Engineer: The target is a DUF2750 domain-containing protein from Gammaproteobacteria: MTYKLNDKQFESIQKLADHERYDYFLKKVADWEEIWSLHSPEGWVELSSSDGEECLPIWPHPDFAKAWAVDDWSDCQPKAITLEVWLERWTPGLERDNTMLAVFPVDEEEGLVVAPSELKEAILGELEQG

The starting design is a 67-residue minibinder: MRRVKLKKINMSENTIKEKVKLPSGEKVIVKIRLYEPKDKWVLKIQILDENGHYIPSALGVITIPLN

Predicted complex (target, then binder):
């Protein structure tokens, strides 16, 4: 279902700058057609930006999501959303929800936040190059 | 896109989630959240399918300011 990710790849990708992780995310999501977030019995995990915006964290692979889910979130599990469901349902739903996207965070210091429509356009652009 | 500082939100204590059957017969999860993003309490109501995904709906989310 998802691509293989060995320990050396995991470590090197985790150390990329945030913009490079964003580019990696786009390529993997275009190729494998799934987006990962974290889910618990209470629902999908959410973040807040320094501006008070709600953000959904997303990753290209469950191992990256699981590594982020430490401490109080250790009971969360990675959950996949197919690209089809993402583009058809999540993008418009997140827009109505005024929820932004934190793409491939590795810690709580800083992250790249994008609007759902901006991410959709970037993914579609990546698919056209394939 | 913008580079911002992120903060985890623990929403579990202020979230109610219930399974509901709509008049159409469709089963959904109604998620009600109470939170305070900027000194003002907000009640947010989301409707998701049984798998936790947004549904195709004109009213997918209702946000009610409480102050």
């Amino acid at each position: 279902m998802t691509y293989k990710l060995n320990d050396k790849q995991f470590e090197s990708i985790q150390k990329l700058a945030d913009h490079e992780r964003y580019d990696y995310f786009l390529k993997k999501v275009a190729d494998w057609e799934e987006i990962w977030s974290l889910h618990s019995p209470e629902g999908w995990v959410e973040l807040s930006s320094s501006d008070g915006e709600e953000c959904l964290p997303i990753w290209p692979h469950p191992d990256f999501a699981k590594a982020w889910a430490v401490d109080d979130w250790s009971d969360c599990q990675p959950k996949a959303i197919t690209l089809e469901v993402w583009l058809e349902r999540w993008t418009p739903g997140l827009e109505r929800d005024n929820t932004m996207l934190a793409v491939f965070p590795v810690d709580e210091e800083e992250g790249l936040v994008v609007a759902p429509s901006e991410l959709k356009e970037a993914i579609l652009g990546e698919l056209e190059q394939g | 896109m913008r580079r911002v500082k992120l903060k985890k939100i623990n929403m579990s204590e202020n979230t109610i989630k219930e399974k509901v059957k709509l008049p159409s017969g469709e089963k959904v999860i109604v998620k009600i959240r109470l939170y305070e993003p900027k000194d003002k309490w907000v009640l947010k109501i989301q409707i998701l399918d049984e798998n936790g995904h947004y549904i195709p709906s004109a009213l997918g989310v209702i946000t009610i300011p409480l102050n």

What does the site look like?

Analyst: Every complex here is a model, and the binding outcomes are predicted from those models, not measured. The binder's first strand pairs with target backbone around S48, S50, G111 and V113, and basic binder side chains meet the target's acidic E46, D51, E53, E54 and D97. A binder loop carrying H53 and Y54 lies against a helical surface that includes target V85, W90 and L94. Each design is made from, and compared with, the best so far, which we call the reference.

Engineer: What does K7Q+V61E do?

Analyst: Predicted affinity is about the same, so the starting design remains the reference. Binder position 7 holds target S48 through its backbone, which glutamine does as well as lysine. Binder E61 gives up valine's contact with target R96 and D97, at no evident net cost.

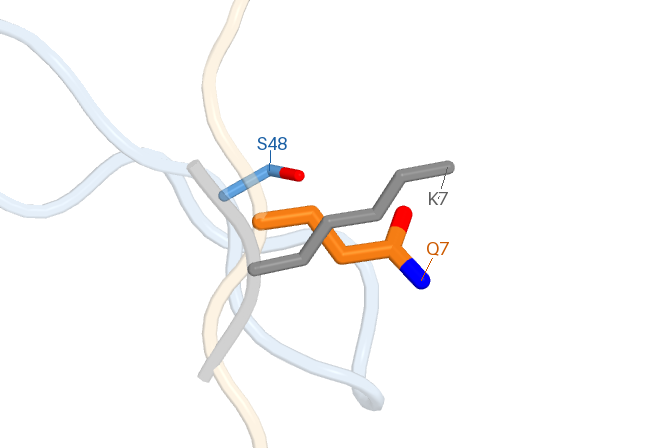
Binder K7Q beside target S48, with the old side chain gray, the new one orange and target residues blue. The close-ups each come from a single predicted structure, whose polar contacts are dashed; some don't hold up in repeat predictions, and the text doesn't count them.

Engineer: How about M1L+H53Y?

Analyst: It is a poorer predicted binder. Binder L1 still touches target Y22, L112 and V114, though its backbone bond to E118 goes. Binder Y53 reaches target W44, A80 and R89 but loses histidine's hydrogen bond to W90. That loss may matter, but neither mutation is tested alone.

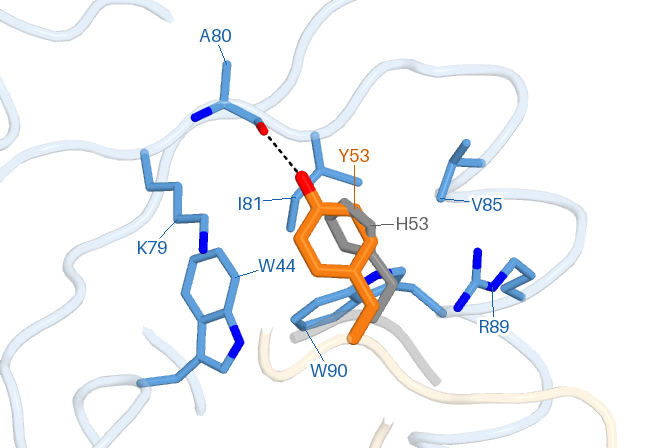
Binder H53Y among target W44, V85, R89 and W90.

Engineer: And K5S+V61Y?

Analyst: The prediction is essentially level. Binder S5 preserves the backbone pairing with target S50. Binder Y61 adds hydrogen bonds to the backbone of target R96 and D97, while binder M1 loses its bond to target E118. Neither mutation is kept.

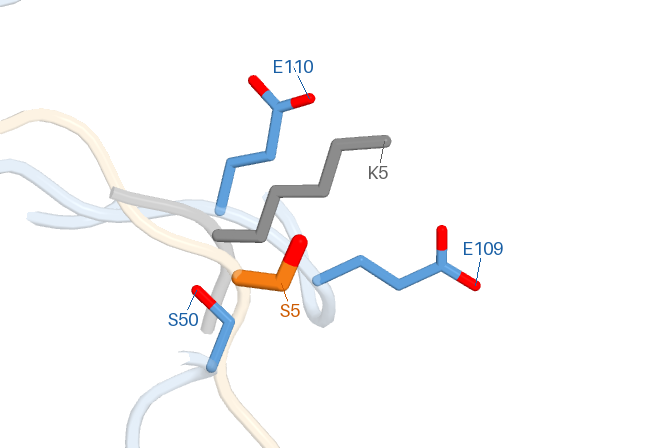
Binder K5S near target S50, E109 and E110.

Engineer: What happens with L6E+Y54A?

Analyst: Predicted affinity is far lower, and the binder cannot be placed reliably. In the reference, binder L6 nestles against target L47 and C55, while binder Y54 covers target W90, G93 and L94 and hydrogen-bonds to D97. Charging one and truncating the other probably removes important nonpolar contact.

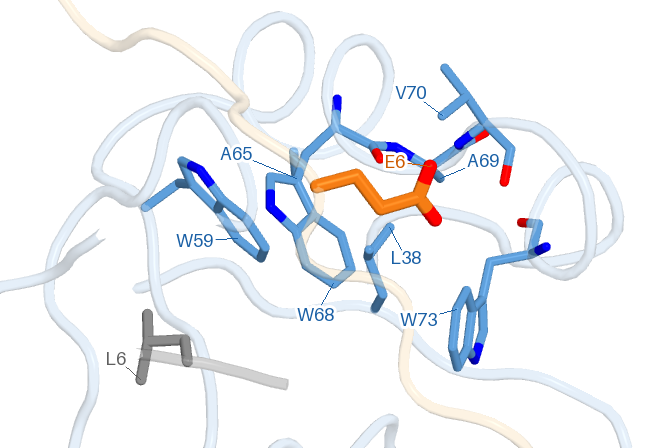
Binder L6E laid onto the earlier design's pose, with target residues including W59, W68 and W73.

Engineer: Where does M1W+I9Y land?

Analyst: It comes out behind in the prediction. Binder W1 keeps methionine's contacts and adds target H19. Binder Y9 still touches target L47 and S48 but loses its contact and backbone pairing with E46, suggesting that a large ring fits poorly here.

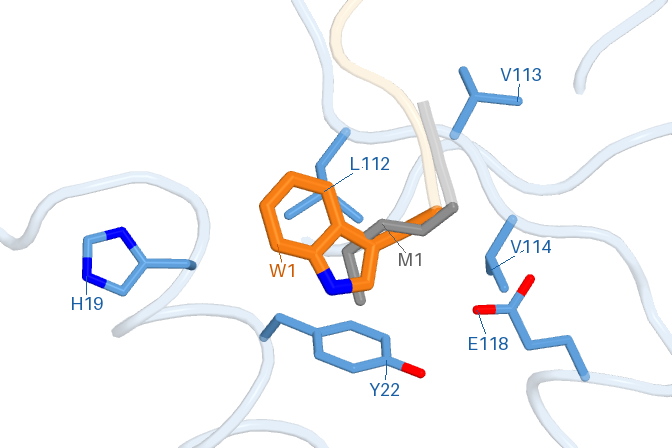
Binder M1W with target H19, Y22, L112 and V114.

Engineer: What about V4L+G52E?

Analyst: Predicted affinity increases, and this becomes the reference. Binder L4 retains target S49, G111 and V113 and extends to D51. Where glycine offers only a backbone bond to target W44, binder E52 also rests against target W44 and H39 and hydrogen-bonds to the histidine. Either mutation could help by filling unused space.

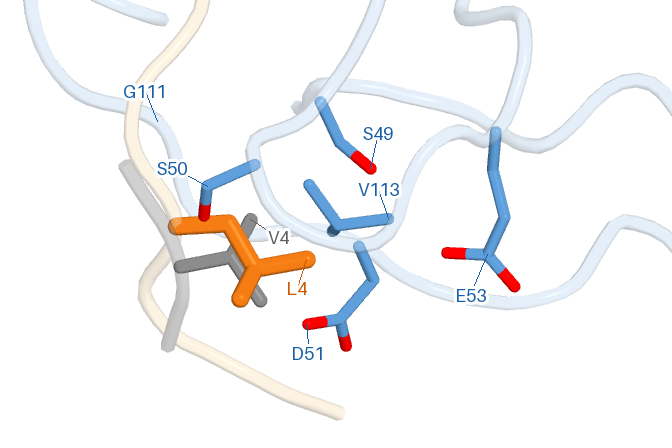
Binder V4L beside target S49, D51, G111 and V113.

Engineer: How does H53I+G60H compare?

Analyst: It is a much poorer predicted binder, with no dependable bound arrangement. Isoleucine cannot reproduce the hydrogen bond from binder H53 to target W90. Binder G60 only grazes target R96, but replacing a loop glycine could strain the backbone, so either change may be responsible.

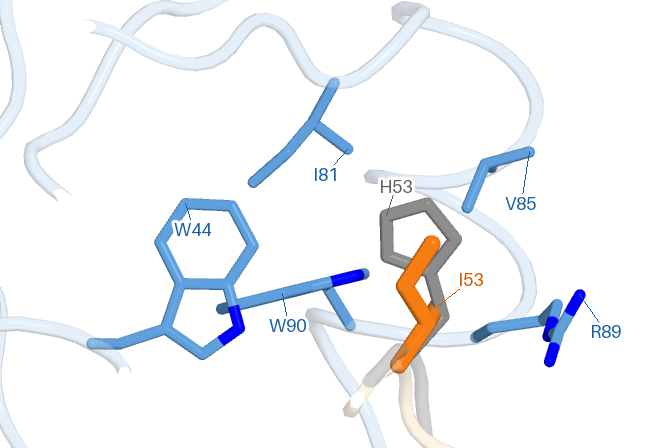
Binder H53I near target I81, V85 and W90.

Engineer: And M11Q+Q46R?

Analyst: The modelled interface improves, and both mutations join the reference. Binder Q46 has a hydrogen bond to target D97, whereas arginine forms salt bridges with target E46, E54 and D97. A long cation plausibly suits that acidic cluster. Binder Q11 may contribute too, adding contact with target E42 and a bond to the backbone of W44.

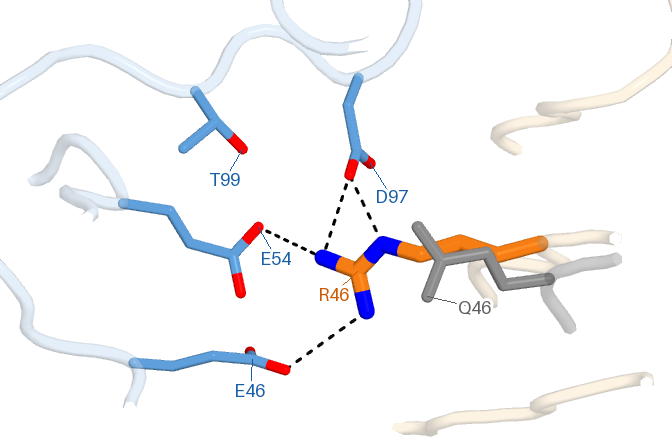
Binder Q46R with target E46, E54, D97 and T99.

Engineer: What comes of R46H+N51K?

Analyst: Predicted affinity hardly moves, and the reference stands. Binder H46 trades the salt bridges for a hydrogen bond to target D97, and binder K51 keeps the backbone bond to target K79. This cautions against crediting arginine alone for the previous gain.

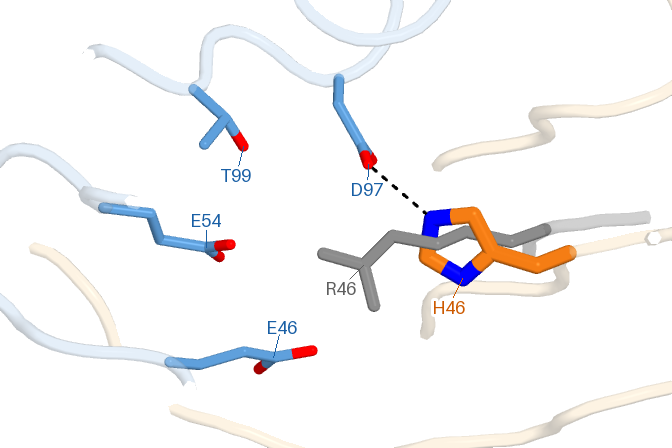
Binder R46H with target E46, E54, D97 and T99.

Engineer: How does I9V+E52T fare?

Analyst: It roughly ties in the prediction and is not adopted. Binder V9, branched like isoleucine, maintains contact with target E46, L47 and S48. Binder T52 loses target H39 but hydrogen-bonds to W44 and K79, so a negative charge seems dispensable here.

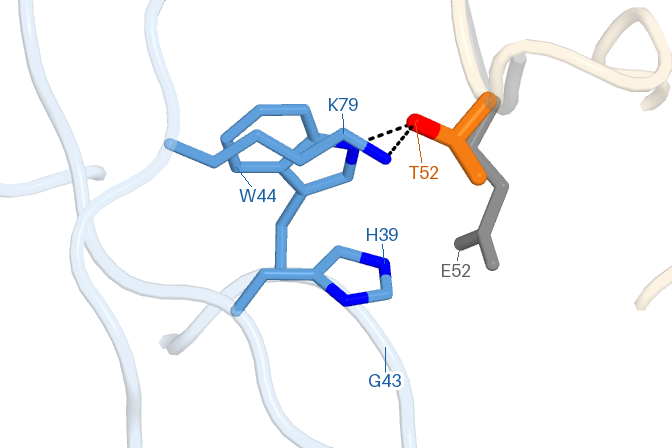
Binder E52T near target H39, W44 and K79.

Engineer: What about L6F+E52D?

Analyst: Predicted affinity decreases sharply. Binder F6 occupies much of leucine's site by target L47, A102 and G111, and binder D52 still bonds to target H39 and W44, though it no longer lies against H39. The ring may be too bulky or the aspartate too short, but the contacts do not explain so large a drop.

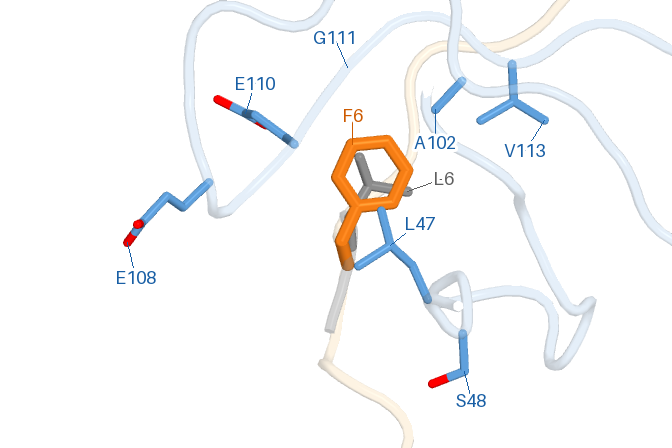
Binder L6F among target L47, A102, G111 and V113.

Engineer: And K8Q+K31L?

Analyst: The predicted result is about even, leaving the reference in place. Binder Q8 stays against target W73, while binder L31 forfeits lysine's salt bridge to target E46. New contacts from binder Q11 and T15 may compensate.

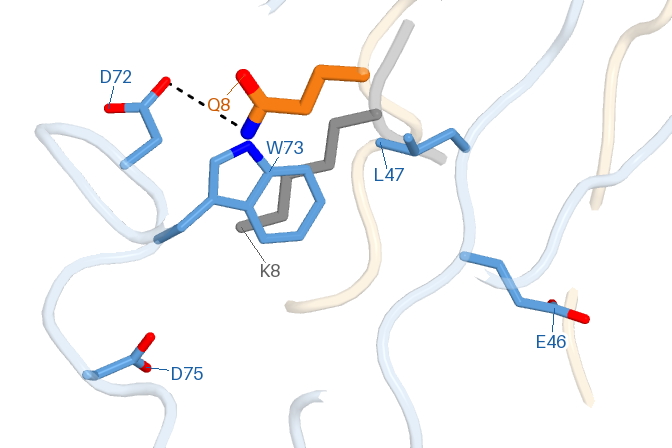
Binder K8Q beside target D72 and W73.

Engineer: What does Y54F+I55T give?

Analyst: The modelled interface deteriorates. Binder F54 still covers target W90, G93 and L94 but lacks the hydroxyl that bonds to D97. Binder position 55 also loses its backbone bond to target R96. Either polar link could account for the decline.

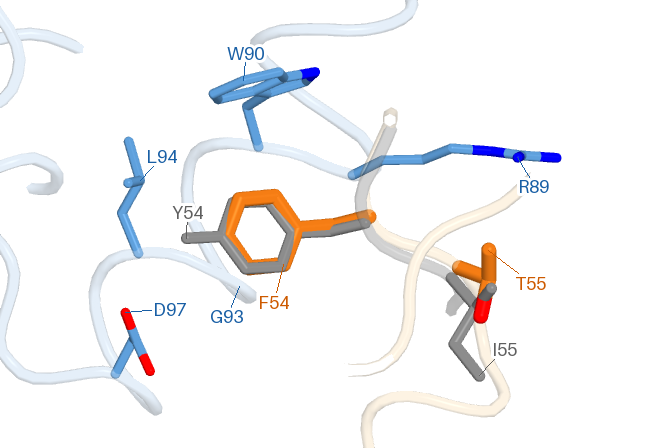
Binder Y54F+I55T with target R89, W90, G93, L94 and D97.

Engineer: How about R46K+E52K?

Analyst: It comes out far behind in the prediction. Binder K46 keeps salt bridges to target E54 and D97 but not E46. Binder K52 loses target H39 and W44 and finds no stable partner. Since histidine appears tolerated at binder position 46, the change at 52 is the likelier cause.

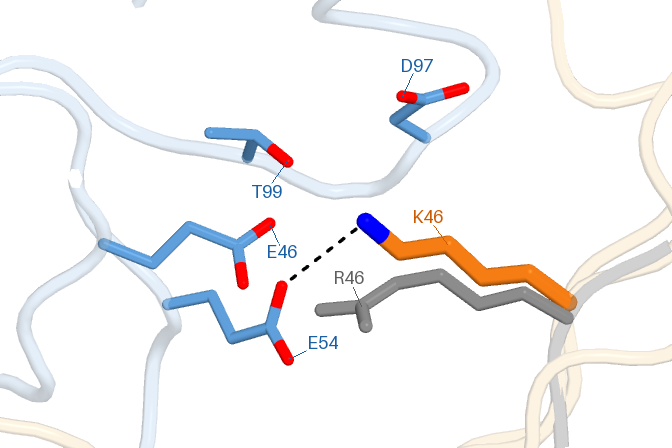
Binder R46K near target E46, E54 and D97, with the old binder laid onto the new pose.

Engineer: What is the effect of K44H+T63E?

Analyst: Predicted affinity is lower. Binder K44 forms salt bridges with target E54 and D97, while the shorter, mostly neutral histidine manages only a hydrogen bond to D97. Binder position 63 is peripheral either way, although an added acid may be unwelcome near this acidic surface.

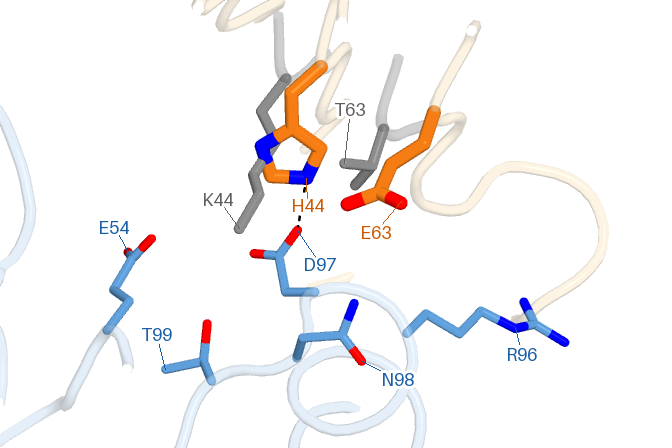
Binder K44H+T63E with target E54, R96, D97 and N98.

Engineer: And L6K+I9E?

Analyst: This is a poorer predicted binder. Binder K6 leaves the site at target L47 and A102 for W68, and binder E9 loses its backbone pairing and sits near the like charge of target E54. Binder M1 also loses its hydrophobic contacts, suggesting that these charges displace the first strand.

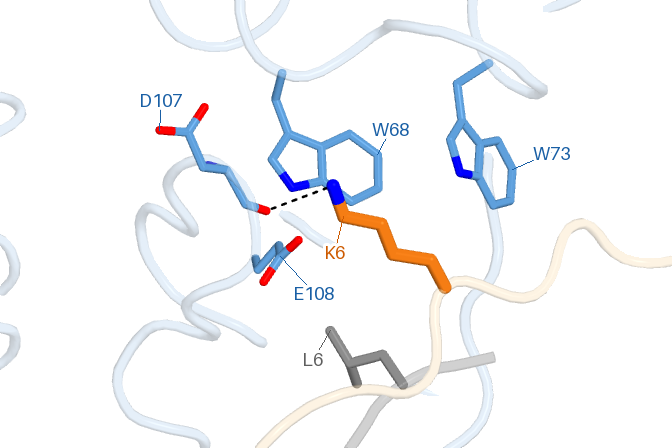
Binder L6K near target W68 and W73, with the old binder laid onto the new pose.

Engineer: Where does L4Y+E52Q come out?

Analyst: Far behind in the prediction. Binder Y4 keeps leucine's contacts and hydrogen-bonds to target D51, but binder R2 loses its salt bridge there, and binder K5 loses some contact with target S50. Binder Q52 no longer hydrogen-bonds to target H39. Tyrosine may crowd its neighbours, though the size of the drop is hard to explain.

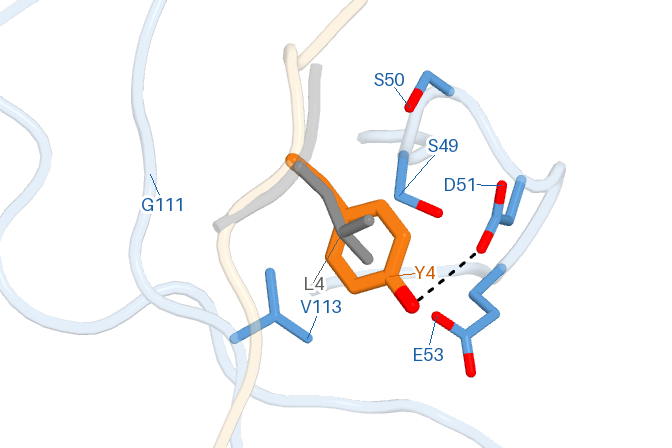
Binder L4Y beside target S49, S50, D51 and V113.

Engineer: What happens with K5Q+K44Q?

Analyst: Predicted affinity decreases. Binder Q5 still pairs with target S50 but loses a salt bridge to E110. Binder Q44 replaces the bridges to target E54 and D97 with a hydrogen bond to E54. Together with the design containing K44H, this points toward a need for positive charge at binder position 44.

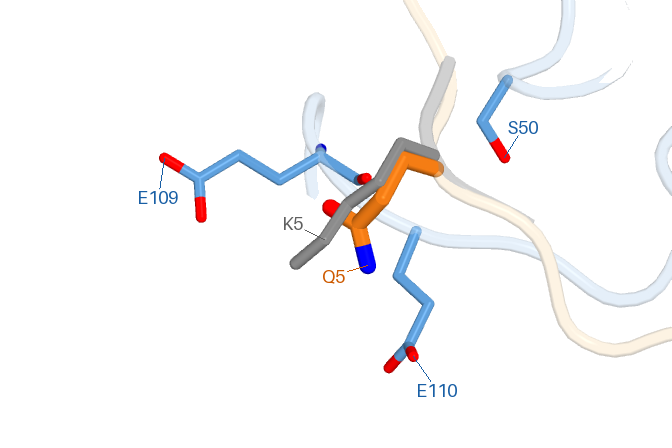
Binder K5Q near target S50, E109 and E110.

Engineer: How does R33G+H53N do?

Analyst: Predicted affinity is higher, making this the reference. Binder N53 retains contact with target V85 and the hydrogen bond to W90. Binder G33 gives up salt bridges to target E46 and E54, while binder Y35 shifts its hydrogen bond from target E54 to E46 and binder K38 pairs with the backbone of target G52. Removing arginine may ease crowding among the binder's cations, but the two mutations cannot be separated.

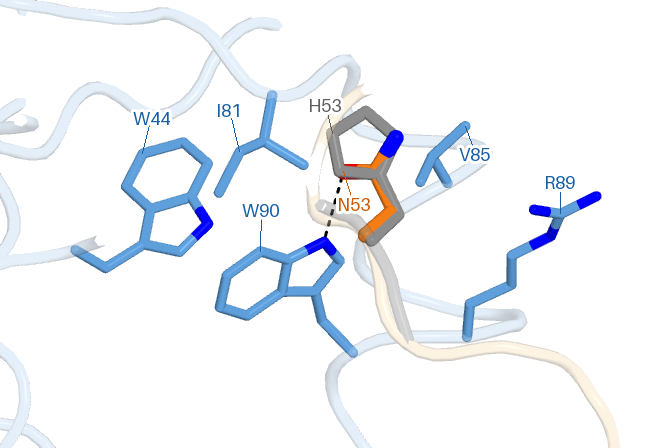
Binder H53N with target I81, V85 and W90.

Engineer: Which design is best overall?

Analyst: The one carrying V4L+M11Q+R33G+Q46R+G52E+H53N, a far better predicted binder than the start, with a confidently modelled interface: MRRLKLKKINQSENTIKEKVKLPSGEKVIVKIGLYEPKDKWVLKIRILDENENYIPSALGVITIPLN

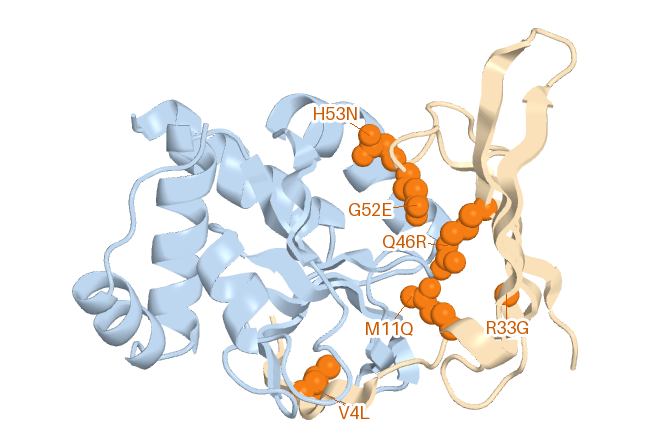
The final complex, with the target pale blue, the binder pale orange and side chains that differ from the start as orange spheres.

Engineer: So what does this target want from a binder?

Analyst: Because the mutations come in pairs, preferences at single positions are inferences. The predictions favor a first strand that pairs with the target's backbone and carries moderately sized nonpolar side chains: methionine at binder position 1, leucine at 4 and 6, and isoleucine or valine at 9. Facing target E46, E54 and D97, they favor lysine at binder position 44 and arginine or histidine at 46, while binder R33 is dispensable.

In the binder's loop, they favor glutamate or threonine at 52 beside target W44, a compact hydrogen-bonding residue such as asparagine or histidine at 53 for target W90, and tyrosine at 54, with its ring on the target helix and its hydroxyl at target D97. Binder positions 7, 8, 31, 51 and 61 appear more tolerant. The changes to avoid in the binder are aromatic rings at 1, 4, 6 or 9, charges at 6 or 9, loss of the charge at 44, lysine, aspartate or glutamine at 52, and tyrosine or isoleucine at 53.